The target was the core-binding (CB) domain of the tyrosine recombinase XerA from Thermococcus onnurineus.

Target sequence: EAINEVIEEYETYLDLEGKSPNTIRMYSYYVRRYLEGGGELKARSALRFLAKLRREGYSNKSLNLVVQALRSYFRFEG

Starting minibinder: MLKGLSVEEAKEIFKRKLKENKDDPEAMEVLTDEVRNFLFDVVDENEDEESEDLNIAVDLFMEFWEYL

All structures and binding outcomes here were predicted by computation, not measured.

## Variant 1: L54M

The L54M variant was expected to bind more strongly than the starting design. On the binder's third helix, Leu54 had rested against target Arg44, whereas methionine reached both Arg44 and Arg48. Its longer, flexible side chain may have fitted better along their hydrocarbon stems. This became the working design.

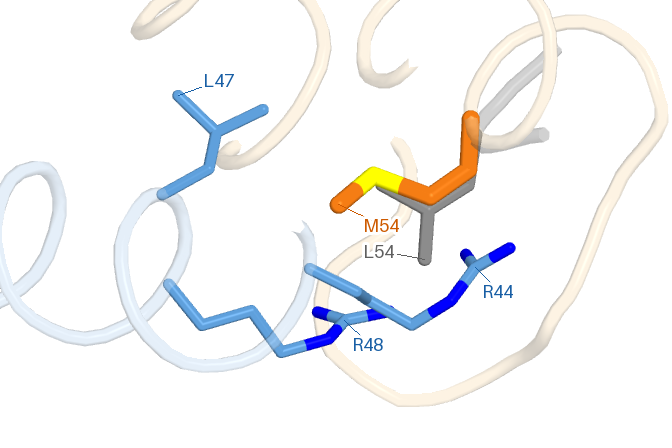
L54M beside target Arg44, Leu47 and Arg48, with the old side chain gray, the new one orange and target residues blue. These views use one predicted model apiece and draw its polar contacts as dashes; some don't hold up in repeat predictions, and the text doesn't count them.

## Variant 2: M54I and W65R

The binder bearing M54I and W65R was predicted to engage the target far less tightly than the working design. No reliable pose emerged for either new residue. Binder Trp65 had covered target Leu70, Arg71 and Phe74, a partly greasy, positive patch that would plausibly disfavor arginine, although replacing Met54 could also have hurt. Neither mutation was kept.

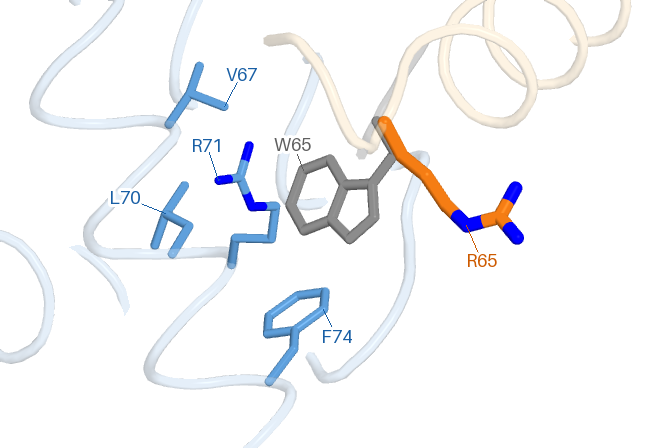
W65R, overlaid on the earlier pose, near target Val67, Leu70, Arg71 and Phe74.

## Variant 3: F40D

F40D severely impaired predicted binding and was dropped. From the binder's second helix, Phe40 had nestled among target Leu47, Leu50, Ala51, Arg54 and Leu63. The aspartate could not be placed with confidence, but a small, charged group was presumably a poor substitute for a ring on this largely hydrophobic surface.

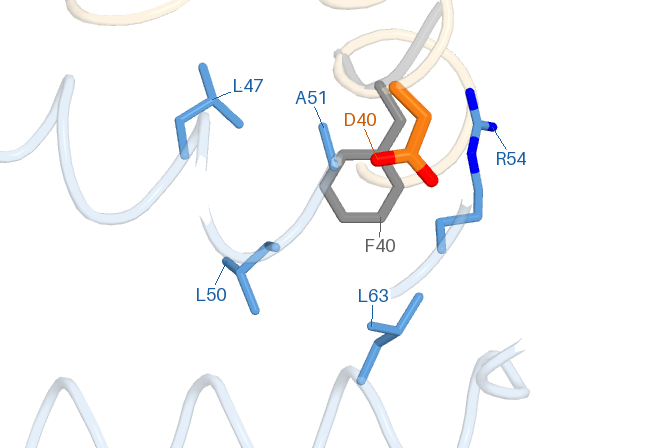
F40D, overlaid on the earlier pose, among target Leu47, Leu50, Ala51, Arg54 and Leu63.

## Variant 4: V43A and E66P

Relative to the working design, V43A with E66P made a better predicted binder. Binder Val43 had pressed against target Leu47, Arg48 and Ala51, which alanine only grazed. Near the binder's C-terminus, Pro66 made a backbone hydrogen bond to target Arg71, which glutamate had hardly reached. Binder Asp44 also settled against target Arg55, while binder Leu39 eased off target Leu47. Both mutations were carried forward, their separate contributions unknown.

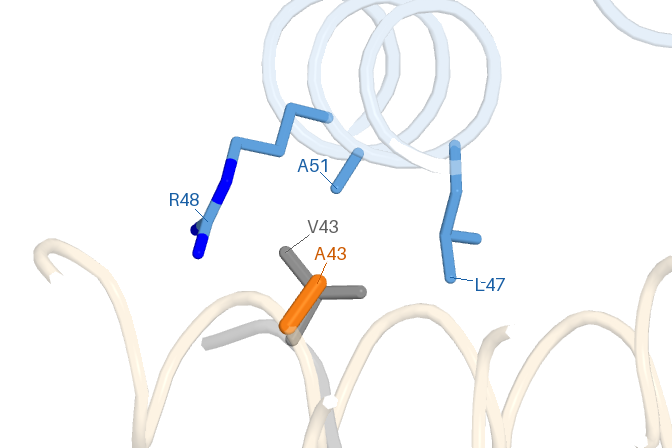
V43A facing target Leu47, Arg48 and Ala51.

## Variant 5: D44Y and M54Q

With D44Y and M54Q, computed binding was judged much worse than the working design's. Binder Asp44 had formed salt bridges with target Arg54 and Arg55, and Met54 had lain across target Arg44, Leu47 and Arg48. The new contacts were uncertain, so lost charge pairing, poorer packing by the polar glutamine, or both could have been responsible. The pair was discarded.

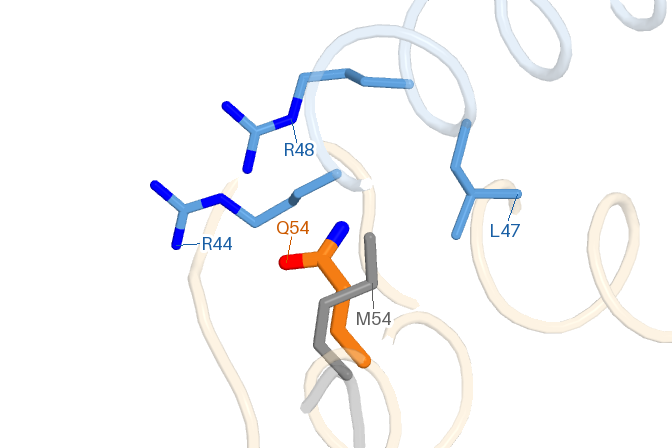
M54Q with target Arg44, Leu47 and Arg48.

## Variant 6: R36V

For R36V, binding was expected to be far weaker. Binder Arg36 had hydrogen-bonded to target Asn64, but valine found no lasting partner, and the bond from binder Asn37 to target Arg54 vanished too. Losing these polar links without replacement may have loosened the second helix's hold. The working design stayed as it was.

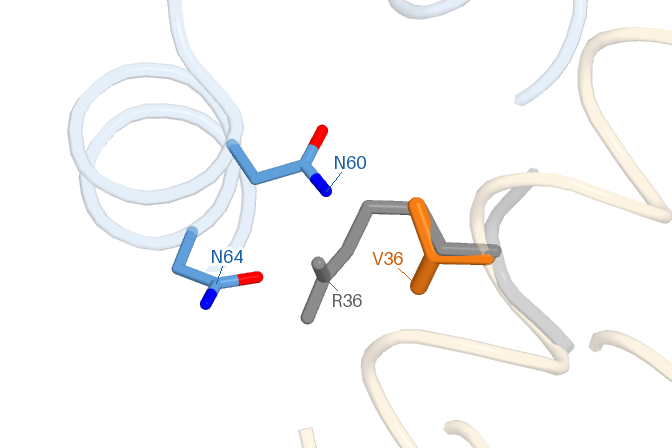
R36V near target Asn60 and Asn64.

## Variant 7: L39V

The binder bearing L39V was modelled as holding the target less tightly and was set aside. Valine actually packed against target Leu47, which leucine had only brushed, but binder Phe61 lost its packing against target Ala43 and Ala46. The shorter, branched side chain may have shifted how the binder's helices sat on the target.

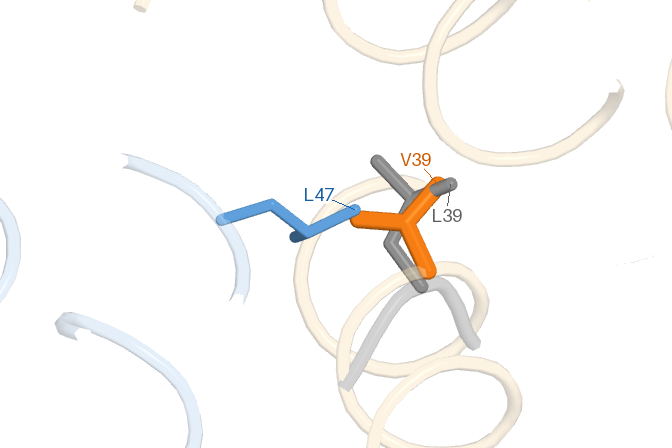
L39V beside target Leu47.

## Variant 8: L39F and F40K

Together, L39F and F40K sharply reduced predicted binding, and neither was retained. The model gave no trustworthy placement for them. Lysine removed the binder's ring from the patch around target Leu47, Leu50 and Leu63, as aspartate had, making it the likelier culprit, though added bulk at binder position 39 could have contributed.

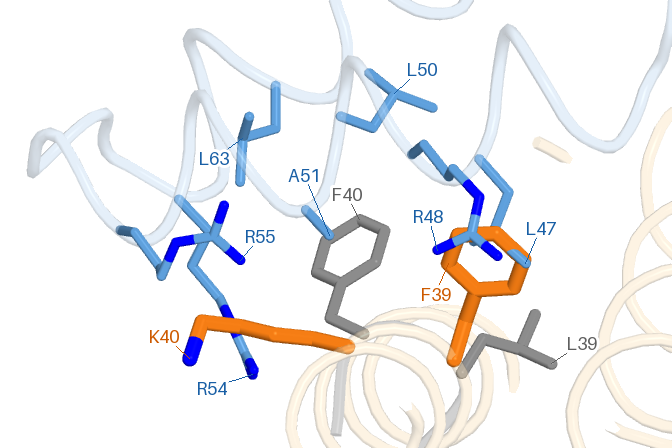
L39F and F40K, overlaid on the earlier pose, with target residues including Leu47, Leu50, Arg54 and Leu63.

## Variant 9: D48R and N55Y

Compared with the working design, D48R and N55Y gave a poorer predicted binder. Binder loop residue 48 only skimmed the target's Arg48 before and after, but the mutation brought positive charge near an arginine-rich surface. Binder Tyr55 leaned on target Arg44, where asparagine had made a hydrogen bond. Either change could have mattered, and both were dropped.

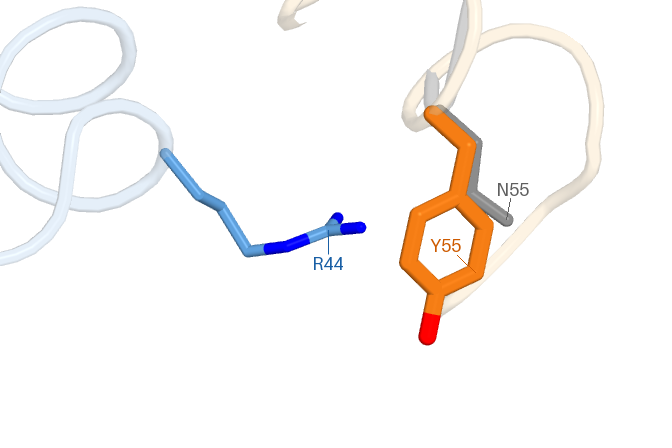
N55Y beside target Arg44.

## Variant 10: D33N and R36L

The D33N and R36L variant was judged better in computed binding. Binder Asp33 had lacked a stable partner, but Asn33 took over the hydrogen bond to target Asn64, which Leu36 scarcely contacted. Binder Leu39 also regained its packing against target Leu47. Set beside R36V, this suggested that Asn64 needed a partner, though not necessarily an arginine. Both mutations entered the working design, neither having been tested alone.

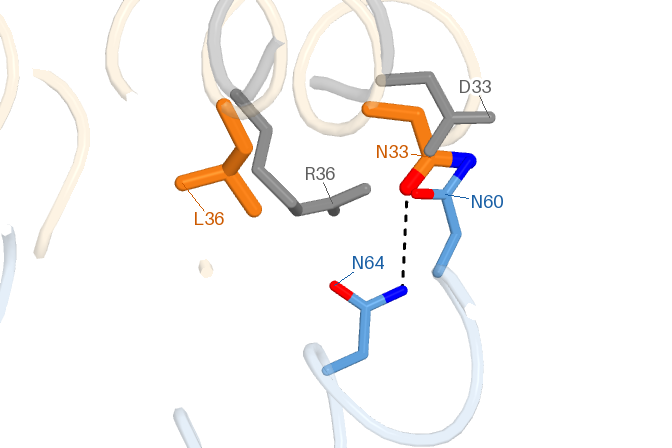
D33N and R36L near target Asn60 and Asn64.

## Variant 11: M54Y and F61L

With M54Y and F61L, much weaker binding was expected, and the pair was rejected. Binder Leu61 kept phenylalanine's contacts with target Ala43 and Leu47. Binder Tyr54 still met Leu47 and hydrogen-bonded to the backbone of target Arg48, but gave up methionine's packing along Arg44 and Arg48. Despite gains elsewhere, the links from binder Asn33 to target Asn64 and binder Asp44 to target Arg54 broke, suggesting a wider shift.

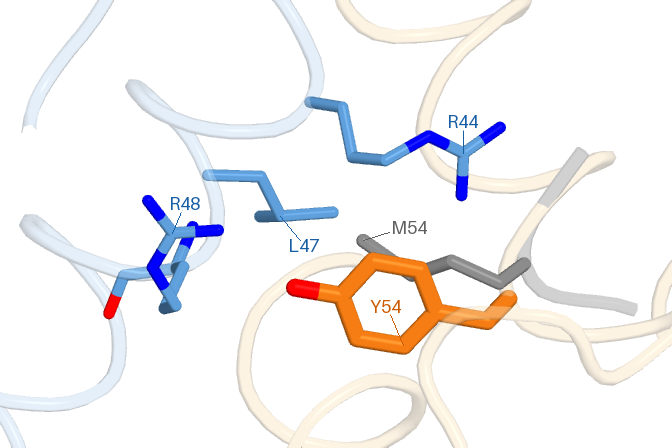
M54Y among target Arg44, Leu47 and Arg48.

## Variant 12: K19E

The binder carrying K19E was predicted to engage about as tightly as the working design. Neither side chain at this first-helix position made steady contact with the target, which probably explained the indifference to charge reversal. A backbone hydrogen bond appeared between binder Leu68 and target Arg71 without evident benefit, and Lys19 stayed.

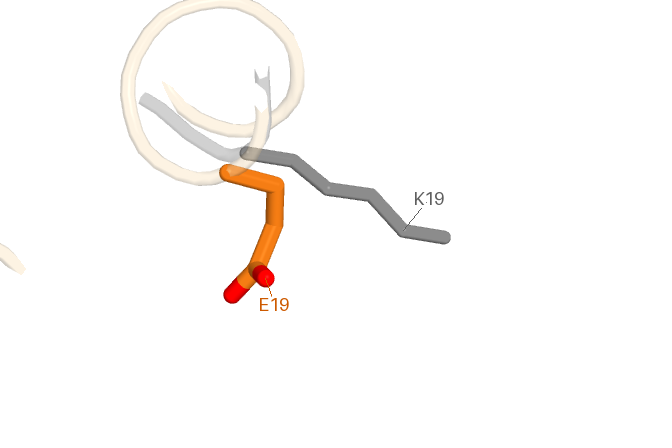
K19E, with no target residue near enough to be drawn.

## Variant 13: N37R and E49D

N37R with E49D greatly impaired modelled binding and was not kept. Binder Asn37's hydrogen bond to target Arg54 became a backbone one, and binder Leu39 came off target Leu47. Yet in the binder's loop, Asp49 gained a salt bridge to target Arg48, which glutamate had barely met, plus packing and a backbone hydrogen bond with target Arg44. The contacts did not explain so large a decline.

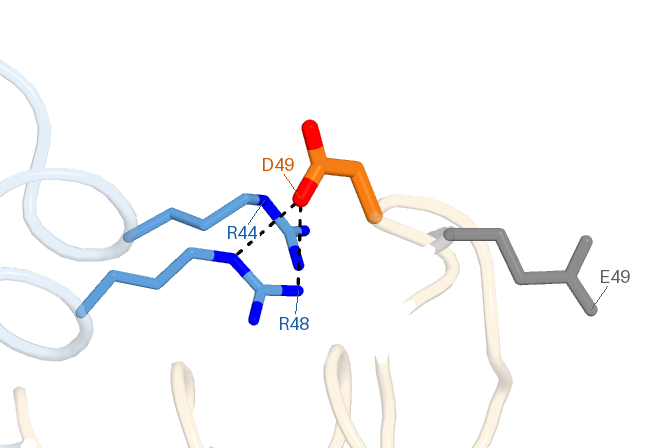
E49D near target Arg44 and Arg48, with the old binder overlaid on the new pose.

## Variant 14: E50D and N55K

Relative to the working design, E50D and N55K made a roughly equivalent predicted binder and were not adopted. Binder residue 50 went from no steady contact to grazing target Arg44, while Lys55 lost asparagine's hydrogen bond to it. That bond was perhaps dispensable, or offset by new backbone hydrogen bonds joining binder Glu47 and Glu49 to target Arg48.

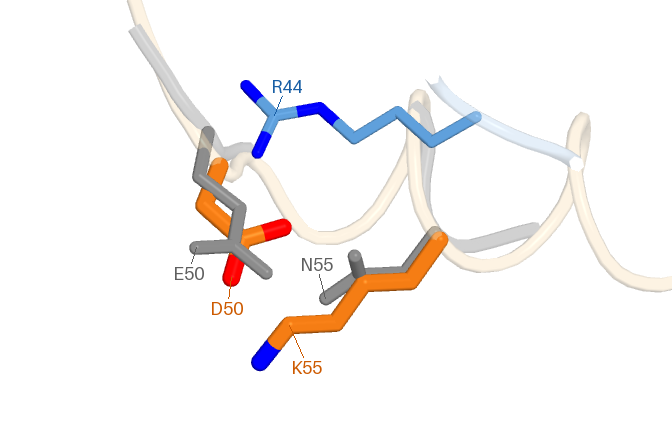
E50D and N55K around target Arg44.

## Variant 15: A43Y

The predicted binding of A43Y was judged far worse, so alanine remained. Tyrosine packed against target Arg48, Ala51 and Arg55, where alanine had made only glancing contact. Other contacts formed too, but binder Asn33 switched from target Asn64 to Asn60, and binder Leu39 and Asp44 lost their packing on target Leu47 and Arg55, respectively. The large ring probably wedged the second helix out of position.

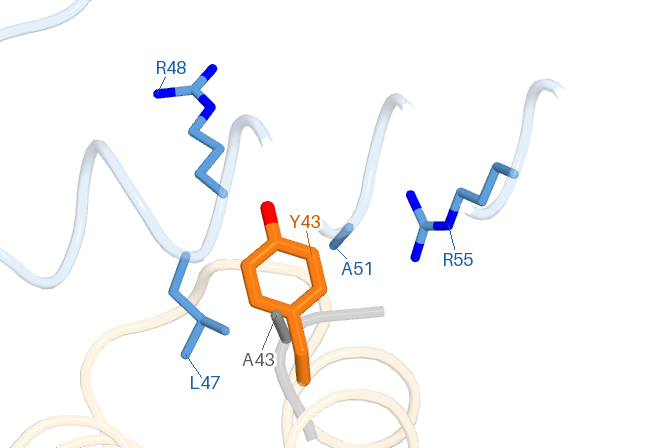
A43Y facing target Leu47, Arg48, Ala51 and Arg55.

## Variant 16: M54L and N55W

For M54L with N55W, binding was expected to be much weaker, and neither was carried on. Binder Leu54 retained target Arg44 and Arg48 but missed Leu47, while Trp55 replaced a hydrogen bond to Arg44 with packing. Binder Leu39 and Phe61 also slipped off target Leu47 and Ala43, respectively. This agreed with the earlier preference for methionine, though tryptophan's bulk may have added to the cost.

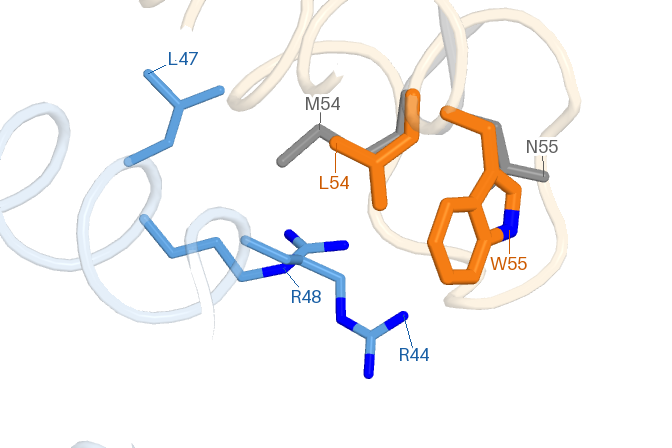
M54L and N55W with target Arg44, Leu47 and Arg48.

## Variant 17: N37G and N55Y

The binder bearing N37G and N55Y was predicted to hold on far less tightly and was discarded. The two asparagines had hydrogen-bonded to target Arg54 and Arg44, respectively, and their replacements had no dependable pose. Glycine may also have destabilized the binder's second helix, but its effect could not be separated from tyrosine's.

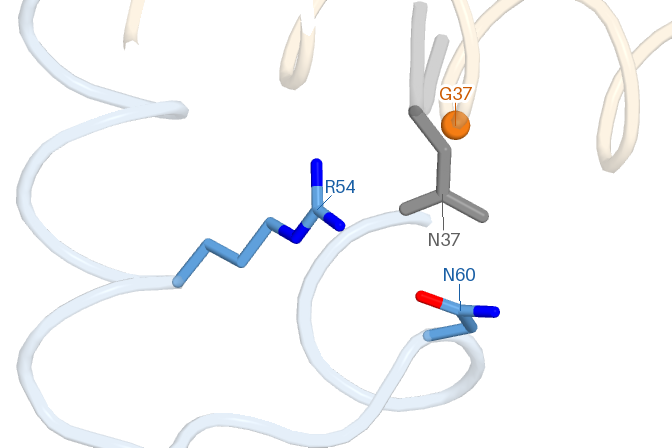
N37G near target Arg54 and Asn60.

## Variant 18: L5Y and M62K

L5Y and M62K together improved predicted binding and joined the working design. Binder loop residue 5 had no steady target contact in either form, and Lys62 lay against target Ala43 as methionine had. Binder Val58 gained packing on Ala43, and Glu47 a backbone hydrogen bond with target Arg48. The mutated residues' own contacts did not explain the gain, which may have been indirect.

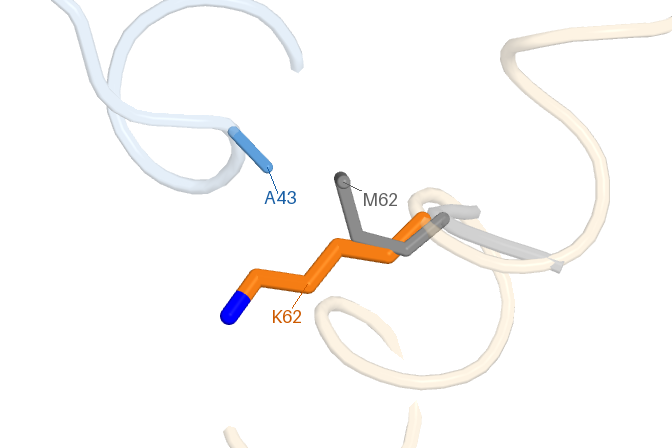
M62K beside target Ala43.

## Variant 19: D44P and E50S

Against the working design, D44P and E50S made a far poorer predicted binder and were rejected. Binder Asp44 had formed salt bridges with target Arg54 and Arg55, and Glu50 by now had one with target Arg44. Neither replacement held a steady contact. Despite some new contacts elsewhere, binder Asp41 lost its bridge to Arg54, and Phe40 its packing on target Leu47. Lost charge pairing and proline's strain on the second helix were both plausible causes.

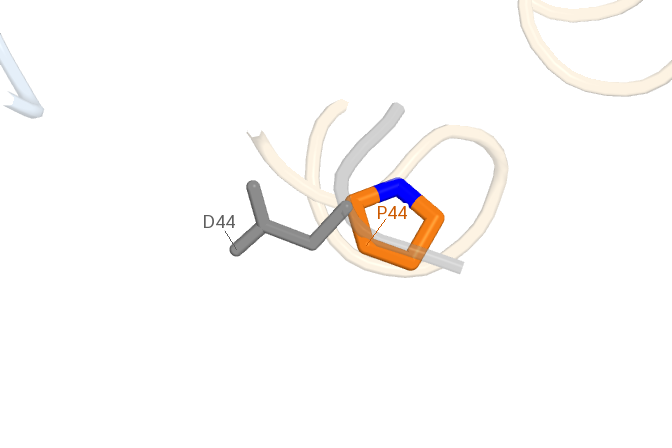
D44P, with the old binder overlaid on the new pose and no target residue near enough to be drawn.

## The resulting design

The best design was variant 18, which carried L5Y, D33N, R36L, V43A, L54M, M62K and E66P. It was predicted to bind far better than the start, with a confidently modelled interface.

Final sequence: MLKGYSVEEAKEIFKRKLKENKDDPEAMEVLTNEVLNFLFDVADENEDEESEDMNIAVDLFKEFWPYL

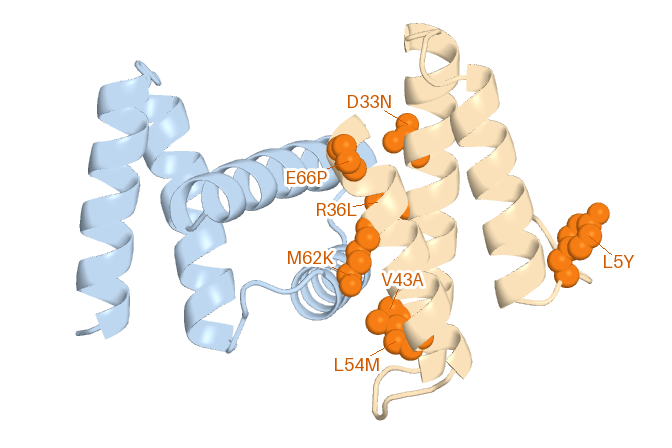
The final complex, with the target pale blue, the binder pale orange and side chains that differ from the start as orange spheres.

The predictions favored a binder with a hydrophobic center and an acidic, hydrogen-bonding rim. Three binder rings covered the center: Phe40 on the patch around target Leu47, Leu50 and Leu63, Phe61 around target Ala43 and Leu47, and Trp65 on target Leu70, Arg71 and Phe74. Of these, only Phe40 was tested alone. Beside them, the binder did best with flexible methionine at 54, leucine at 39 and a small residue at 43. At the rim, binder Asp41, Asp44, Glu47 and Glu50 paired with target arginines, while Asn33 and Asn37 hydrogen-bonded to target Asn64 and Arg54.

The predictions disfavored charge at binder position 40, bulk at 43 and leaving target Asn64 without a partner. On the less direct evidence of paired mutations, they also argued against aromatic residues at binder position 55 and against replacing Asn37 or Asp44.